# Reading a nanobody interface on an S4 domain protein

Target, an RNA-binding S4 domain protein from Eubacteriales: MAEPIEIQTPFIKLEQLLKLAGAFPTGGGCKEAIQSGQVQVNGAVCLLRGKKLHPGDQVTCGGHIWQVITP

Starting binder, a nanobody (VHH) of 124 residues: QVQLVESGGGLVQAGDSLRVSCAGSGFTSGHNIMGWFRQAPGKEREFVASITDDGKAYYADSVRGRFTISRDNAESMMYLQMNSLKPEDTAVYYCAAYLEYDDDEYEGYSLEYWGQGTQVTVSS

Structure prediction before any mutation:
């Protein structure tokens, strides 16, 4: 169910994860989605564009689920 | 140290209006977003509204058109004007503040703060 997002760094910021995953194809979409309460981190709505996500963290938006993993 | 204190909750009848306030301290600089969340008994905390430091507001569908979020950055205050209240608006209302900072070499960091909540009860 969750799509894996493999990171080579200790963390990835929430907005960067959404951009990497291609969650919003048009400009400003990732910022707007976060600030409007559409994005959850580990089941809780997160308004923080720079929320640090580590391996094991899960992001939900628009029916999509991503999980951060380590190589 | 950031502190958030909600006030203005109470018991009202359906159709009434109520304004809740969030007083902040310890965050007068940097870019931030603030918001209101609510939690009814036995339910998960849900998003109600958010407002950016330059005044752009966002609302959950369930409250759009009835609630208005505003902030006064000079006084470190945020408000939620709740009109046309319904019994399903009954919940503990929490304010939240999200602070993000950049630095020279690091992408910055983010801090999340919550108030203790204020009870809003809407009777039919």

Residues are numbered sequentially along each chain, without an antibody numbering scheme. All structures and outcomes here were computed by a predictive model, and real binding may differ.

The site joined a helical stretch of the target, bearing Glu32, Gln35 and Ser36, to a loop region containing Val45 through Gly50. The starting binder's CDR2 met the helix, CDR3 met the loop, and Ile33 of CDR1 touched both. Its framework residues Phe37 and Phe47 lay against the target's Val45 and Leu47, with Phe47 also reaching Ser36 and Gly37.

Every change was made in the binder's running best and compared with it.

## L111V

Leu111 of CDR3, which only grazed the target's Leu48, was shortened to valine. Predicted binding stayed about the same, and the starting design remained the running best. Valine grazed Leu48 too, so there was probably little packing to lose.

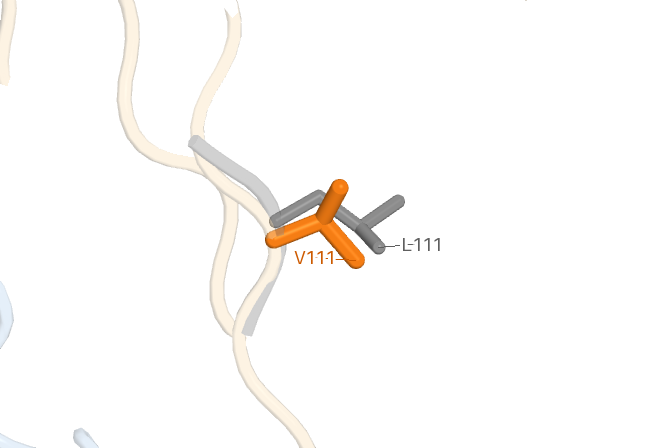
L111V, with the old side chain in gray and the new in orange; target residues, blue in these close-ups, are too distant to be drawn here. The close-ups each come from a single predicted structure, whose polar contacts are dashed; the description keeps to bonds found in a majority of the models.

## G108R

Gly108 of CDR3, in faint contact with the target's Lys52, became arginine. The change was predicted to boost binding, and this design became the running best. Arg108 had no consistent partner on the target, so contacts did not explain the gain. Replacing a flexible glycine may have steadied the loop.

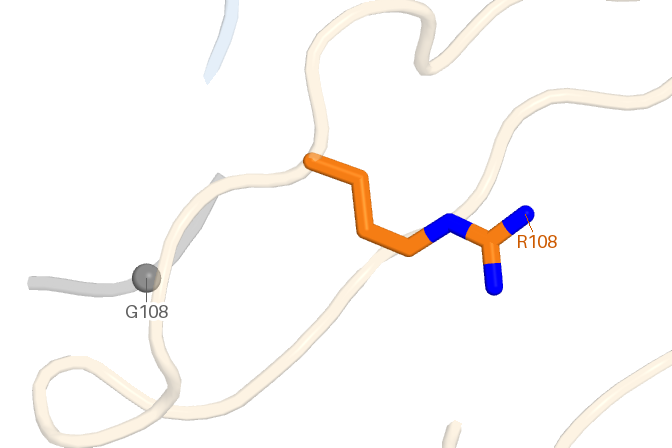
G108R, with the old binder overlaid on the new pose and no target residue near enough to draw.

## Y101G

Tyr101 of CDR3 had no lasting contact with the target and was replaced by glycine. The model predicted diminished binding, so tyrosine stayed. Gly101 made no lasting contact either, but the binder's Ile33 lost its packing against the target's Leu47. Glycine permits many backbone conformations and may have loosened CDR3, with effects beyond its own position.

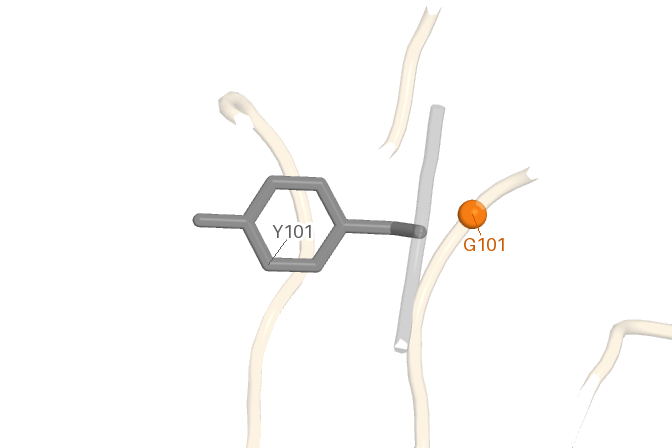
Y101G, with no target residue within drawing range.

## I33L

Ile33 of CDR1, resting on the target's Gln35 and Leu47, was exchanged for its isomer leucine. A boost in binding was predicted, and I33L joined G108R in the running best.

Leu33 kept the same partners, while contacts shifted elsewhere. The binder's Asp102 formed salt bridges with the target's Lys31 and Arg49, and its Glu112 settled against Leu48, although Tyr58 left Gln35. Leucine branches farther from the backbone than isoleucine, and that shape may have let CDR3 sit more closely.

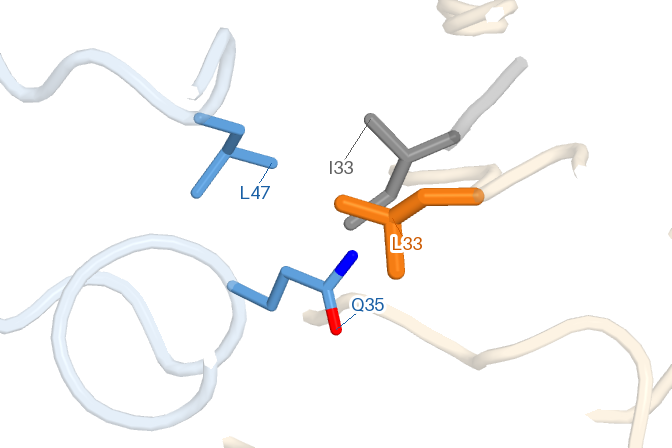
I33L beside the target's Gln35 and Leu47.

## S110T

Ser110 of CDR3 now lay against the target's Gly50, and threonine added a methyl group to it. This was predicted to diminish binding and was not kept.

Thr110 leaned on Leu48 instead. The binder's Glu100 lost its own packing on Leu48 and its hydrogen bonds to the backbone of Arg49 and Gly50, gaining a salt bridge with Arg49. The branched side chain may have competed with Glu100 for room.

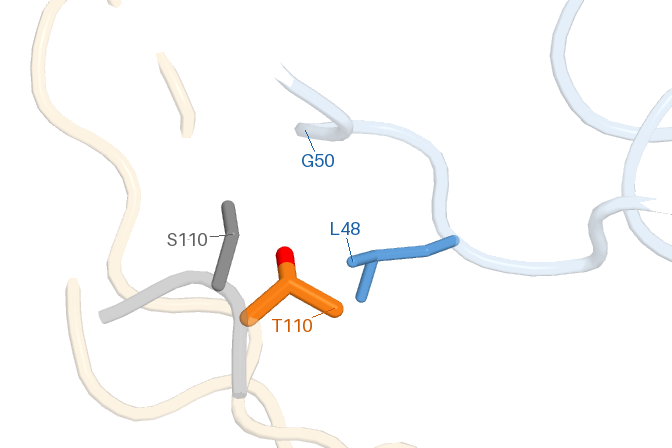
S110T with the target's Leu48 and Gly50.

## L33Y

Tyrosine replaced Leu33, the CDR1 residue touching the target's Gln35 and Leu47. The prediction showed no real difference in binding, and leucine was retained.

Tyr33 kept those partners, reached Arg49, and hydrogen-bonded to the backbone of Leu47 and Arg49. The binder's Lys56 and Tyr58 also made polar contacts with the target's Glu32. However, Glu100 again exchanged its Leu48 packing and backbone hydrogen bonds for a salt bridge with Arg49. Gains and losses plausibly cancelled.

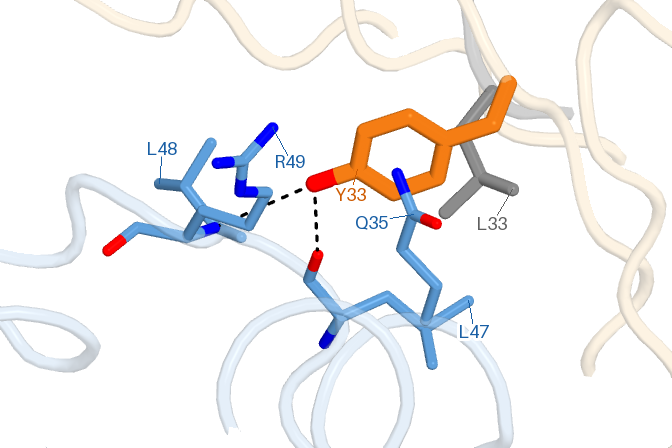
L33Y among the target's Gln35, Leu47, Leu48 and Arg49.

## S110Q

Ser110, the CDR3 neighbor of the target's Gly50, was lengthened to glutamine. Binding was predicted to diminish, leaving the running best as it was.

Gln110 packed against Leu48 and Arg49 and hydrogen-bonded to the backbone of Arg49 and Gly50. The binder's Glu100 lost its packing on Leu48 and Arg49 and its bond to the Arg49 backbone. Salt bridges appeared from Glu100 to Arg49 and from the binder's Lys56 to the target's Glu32. Glutamine seemed to take over a place already well filled.

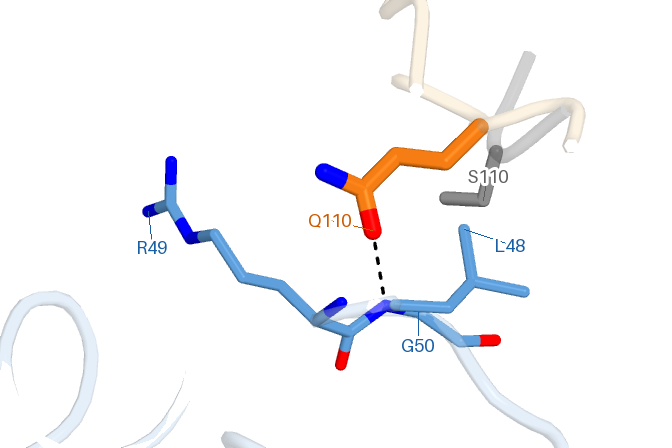
S110Q alongside the target's Leu48, Arg49 and Gly50.

## Y98E

Tyr98 of CDR3, whose ring lay on the target's Leu47 and Leu48, became glutamate. The change was predicted to diminish binding sharply and was dropped. The model could no longer place the binder reliably, so new contacts could not be read. A carboxylate is costly to bury against leucines and probably could not substitute for the ring's broad nonpolar face.

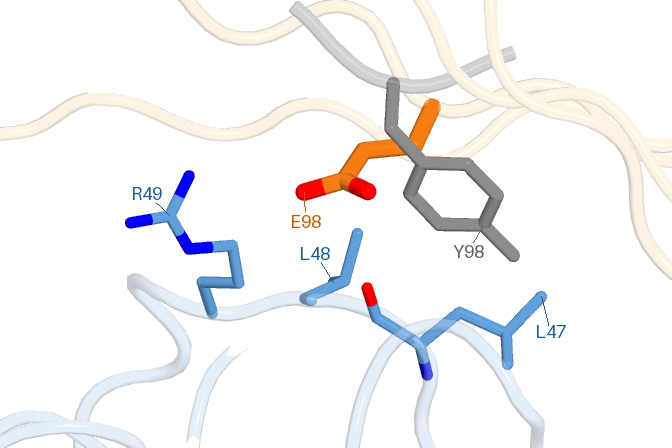
Y98E with the target's Leu47, Leu48 and Arg49.

## E105W

Glu105 of CDR3 brushed the target's Lys13 and was replaced by tryptophan. Predicted binding hardly moved, and the running best stood. Trp105 found no regular partner, though the binder's Tyr58 gained a hydrogen bond to the target's Glu32. At this edge of the interface, a large ring apparently had nothing to cover.

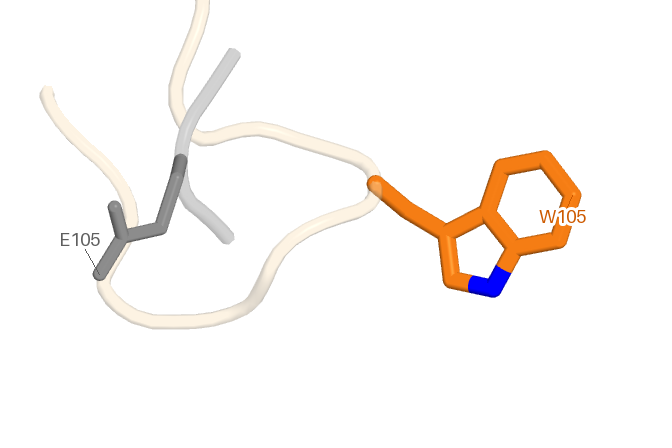
E105W, with the old binder superimposed on the new pose and no target residue close enough to show.

## Y101W

Tyr101 of CDR3, by now in marginal contact with the target's Arg49, was enlarged to tryptophan. The change was predicted to leave binding much as before and was not adopted. Trp101 stayed just as marginal, while the binder's Ser110 picked up contact with Leu48. The extra aromatic surface seemed to go unused.

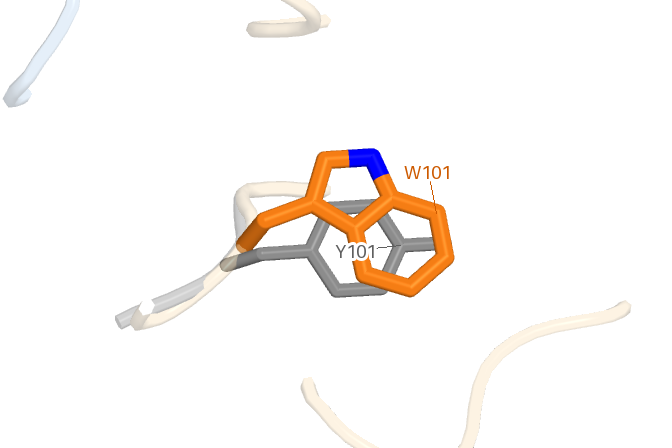
Y101W, with no target residue near enough to appear.

## E107K

Glu107 of CDR3 packed against the target's Phe11 and Lys13 and formed a salt bridge with Lys52. Lysine reversed its charge. Binding was predicted to be about equal, and glutamate stayed.

Lys107 held none of those contacts, and the binder's Ser110 again touched Leu48. An exposed salt bridge competes with water and often adds little, which may be why this one could be spared.

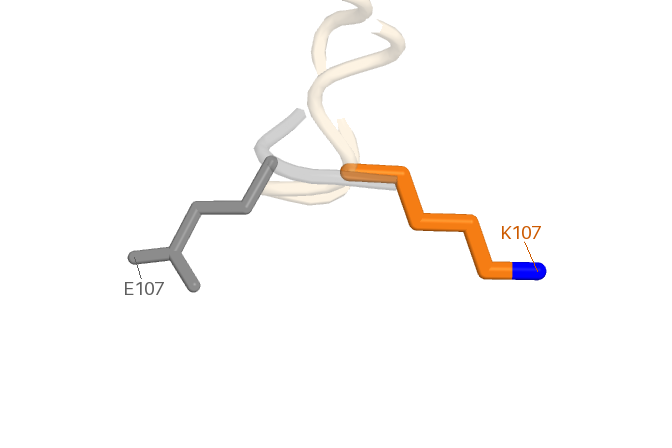
E107K, with the old binder overlaid on the new pose and no target residue within drawing distance.

## Y58D

Tyr58 of CDR2 lay along the target's helix at Glu32 and Ser36 and was changed to aspartate. The model predicted greatly diminished binding, so the change was discarded.

Asp58 touched only Ser36. The binder's Phe37 lost contact with Val45, its Phe47 with Ser36, and its Glu100 with Leu48. Glu100 gained a salt bridge with the target's Arg49, but the binder's Arg108 also pressed against that arginine, bringing like charges together. Losing the ring probably unseated the binder, and a negative charge near Glu32 may have added to the cost.

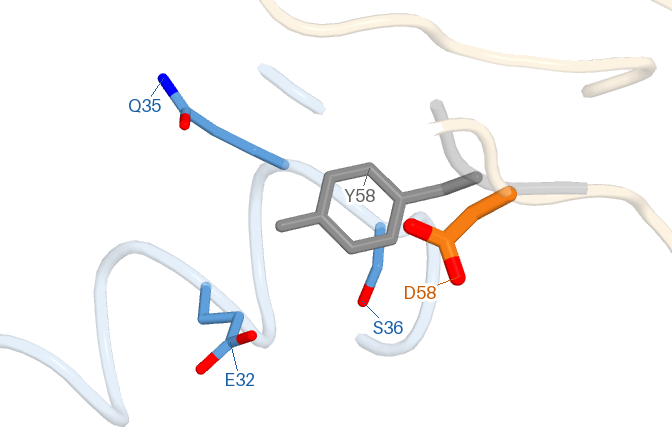
Y58D facing the target's Glu32, Gln35 and Ser36.

## S50I

Ser50 of CDR2, hydrogen-bonded to the backbone of the target's Gln35, became isoleucine. Predicted binding was heavily diminished, and serine was kept. No dependable arrangement of the complex emerged. Isoleucine has no hydroxyl and needs more room, so the lost bond, crowding against the helix, or both could have been responsible.

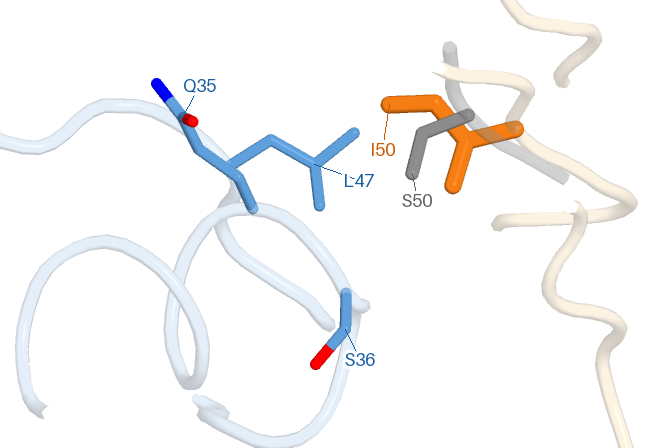
S50I near the target's Gln35, Ser36 and Leu47.

## S110F

Phenylalanine took the place of Ser110, the CDR3 residue against the target's Gly50. No appreciable change in binding was predicted, and the running best kept serine.

Phe110 lay on Arg49 and Gly50. The binder's Glu100 lost its Leu48 packing and its bond to the Arg49 backbone, and Phe37 left Val45. In return, Glu100 formed a salt bridge with Arg49, while Tyr58 and the backbone of Arg108 hydrogen-bonded to the target's Glu32 and Lys13, respectively. Size alone therefore did not govern this position, and the ring's packing over Arg49 and Gly50 may have offset the disturbance.

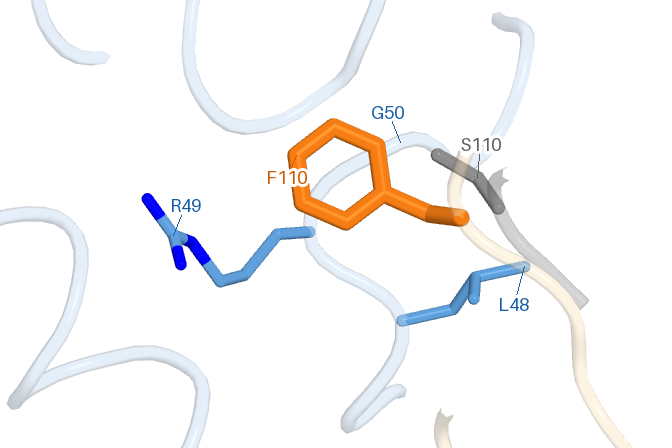
S110F with the target's Leu48, Arg49 and Gly50.

## Y58L

Leucine was substituted for Tyr58, the CDR2 residue covering the target's Glu32 and Ser36. This was predicted to diminish binding severely and was set aside. The binder's position became too uncertain to assign contacts. Since uncharged leucine shared aspartate's fate, the likely common cause was the loss of tyrosine's long, flat side chain.

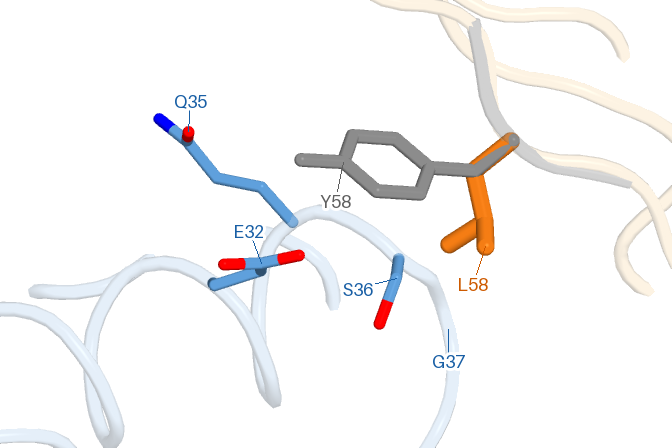
Y58L, with the variant overlaid on the earlier design's pose beside the target's Glu32, Gln35, Ser36 and Gly37.

## Y98R

Tyr98 of CDR3, in contact with the target's Leu47 and Leu48, was changed to arginine. The prediction was for greatly diminished binding, and tyrosine remained. As with glutamate, the model found no trustworthy placement. The leucine patch appeared to suit neither sign of charge.

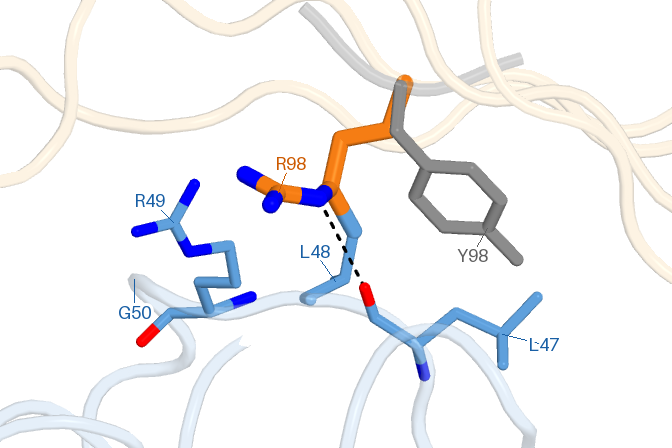
Y98R with the target's Leu47, Leu48, Arg49 and Gly50.

## Y101A

Tyr101 of CDR3, at the fringe of the target's Arg49, was trimmed to alanine. Predicted binding held roughly level, and the running best was unchanged. Ala101 still skimmed Arg49, and the binder's Ser110 gained a hydrogen bond to the Gly50 backbone. The ring thus seemed dispensable, which supported backbone flexibility as glycine's problem, although glycine had been tried before I33L.

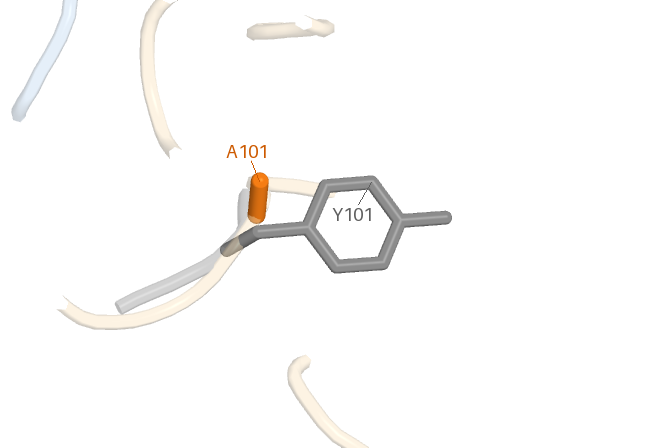
Y101A, with no target residue close enough to draw.

## S110V

Ser110 of CDR3, next to the target's Gly50, became valine. The model expected this to diminish binding, and it was not carried forward.

Val110 moved onto Leu48. The binder's Glu100 lost that leucine and its bond to the Arg49 backbone, and Phe37 lost Val45, while the Glu100–Arg49 salt bridge and Tyr58–Glu32 hydrogen bond returned. Threonine, glutamine and valine all took Glu100's place on Leu48, whereas phenylalanine stayed over Gly50. That difference may explain their outcomes.

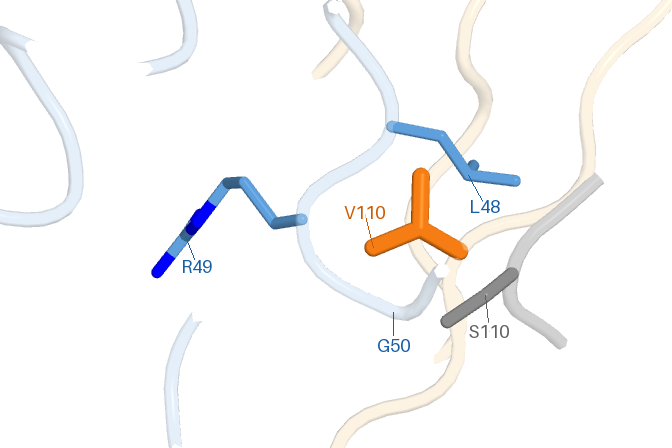
S110V beside the target's Leu48, Arg49 and Gly50.

## Y98L

Tyr98, the CDR3 ring on the target's Leu47 and Leu48, was replaced by leucine. Binding was predicted to diminish, though less than with the charged replacements, and tyrosine was retained.

Leu98 still touched both leucines. The binder's Glu112 lost contact with Leu48, while Ser110 gained it. Nonpolar character apparently preserved the binding arrangement, but the larger ring probably covered the patch better.

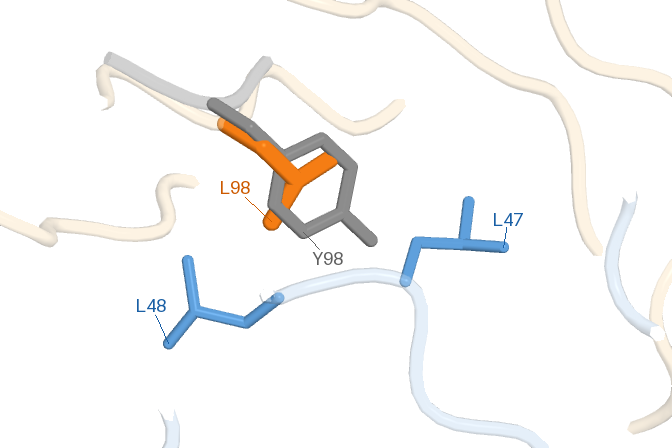
Y98L against the target's Leu47 and Leu48.

## The final design and what the target favors

The best design overall carried I33L/G108R. It was predicted to bind far better than the start, with a confidently modelled interface.

Final binder: QVQLVESGGGLVQAGDSLRVSCAGSGFTSGHNLMGWFRQAPGKEREFVASITDDGKAYYADSVRGRFTISRDNAESMMYLQMNSLKPEDTAVYYCAAYLEYDDDEYERYSLEYWGQGTQVTVSS

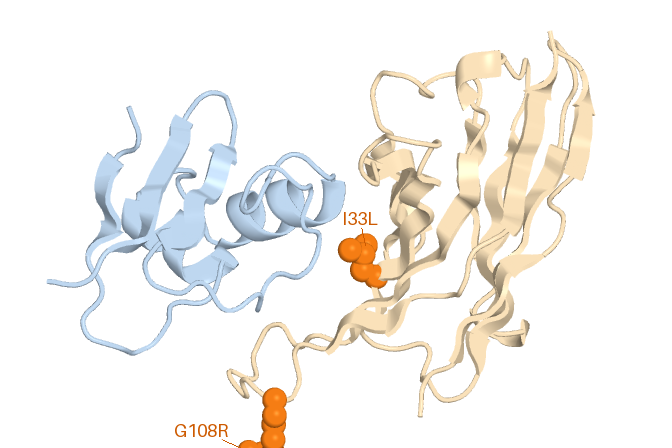
The final complex, with the target in pale blue, the binder in pale orange, and side chains that differ from the start as orange spheres.

The predictions favored nonpolar cover for the target's Val45, Leu47 and Leu48. The binder supplied it through Tyr98, Leu33 and the framework's Phe37 and Phe47, the latter pair never varied. Position 98 did best with its aromatic ring, and charge there was especially costly. At 33, leucine and tyrosine both served, with leucine favored over isoleucine.

Against the target's helix, the model preferred tyrosine at binder position 58 and small, hydrogen-bonding serine at 50. Aspartate or leucine at 58 and isoleucine at 50 were changes to avoid.

Around the core, the binder's Glu100 bonded to the backbone of Arg49 and Gly50, and Asp102 paired with Lys31 and Arg49, though neither acidic residue was tested directly. Nearby, position 110 suited serine or phenylalanine rather than threonine, valine or glutamine. Positions 105, 107 and 111 tolerated the changes tried. Finally, the predictions disfavored glycine at 101 and preferred arginine to glycine at 108, suggesting that this target rewards a well-held CDR3 even where the side chains hardly reach it.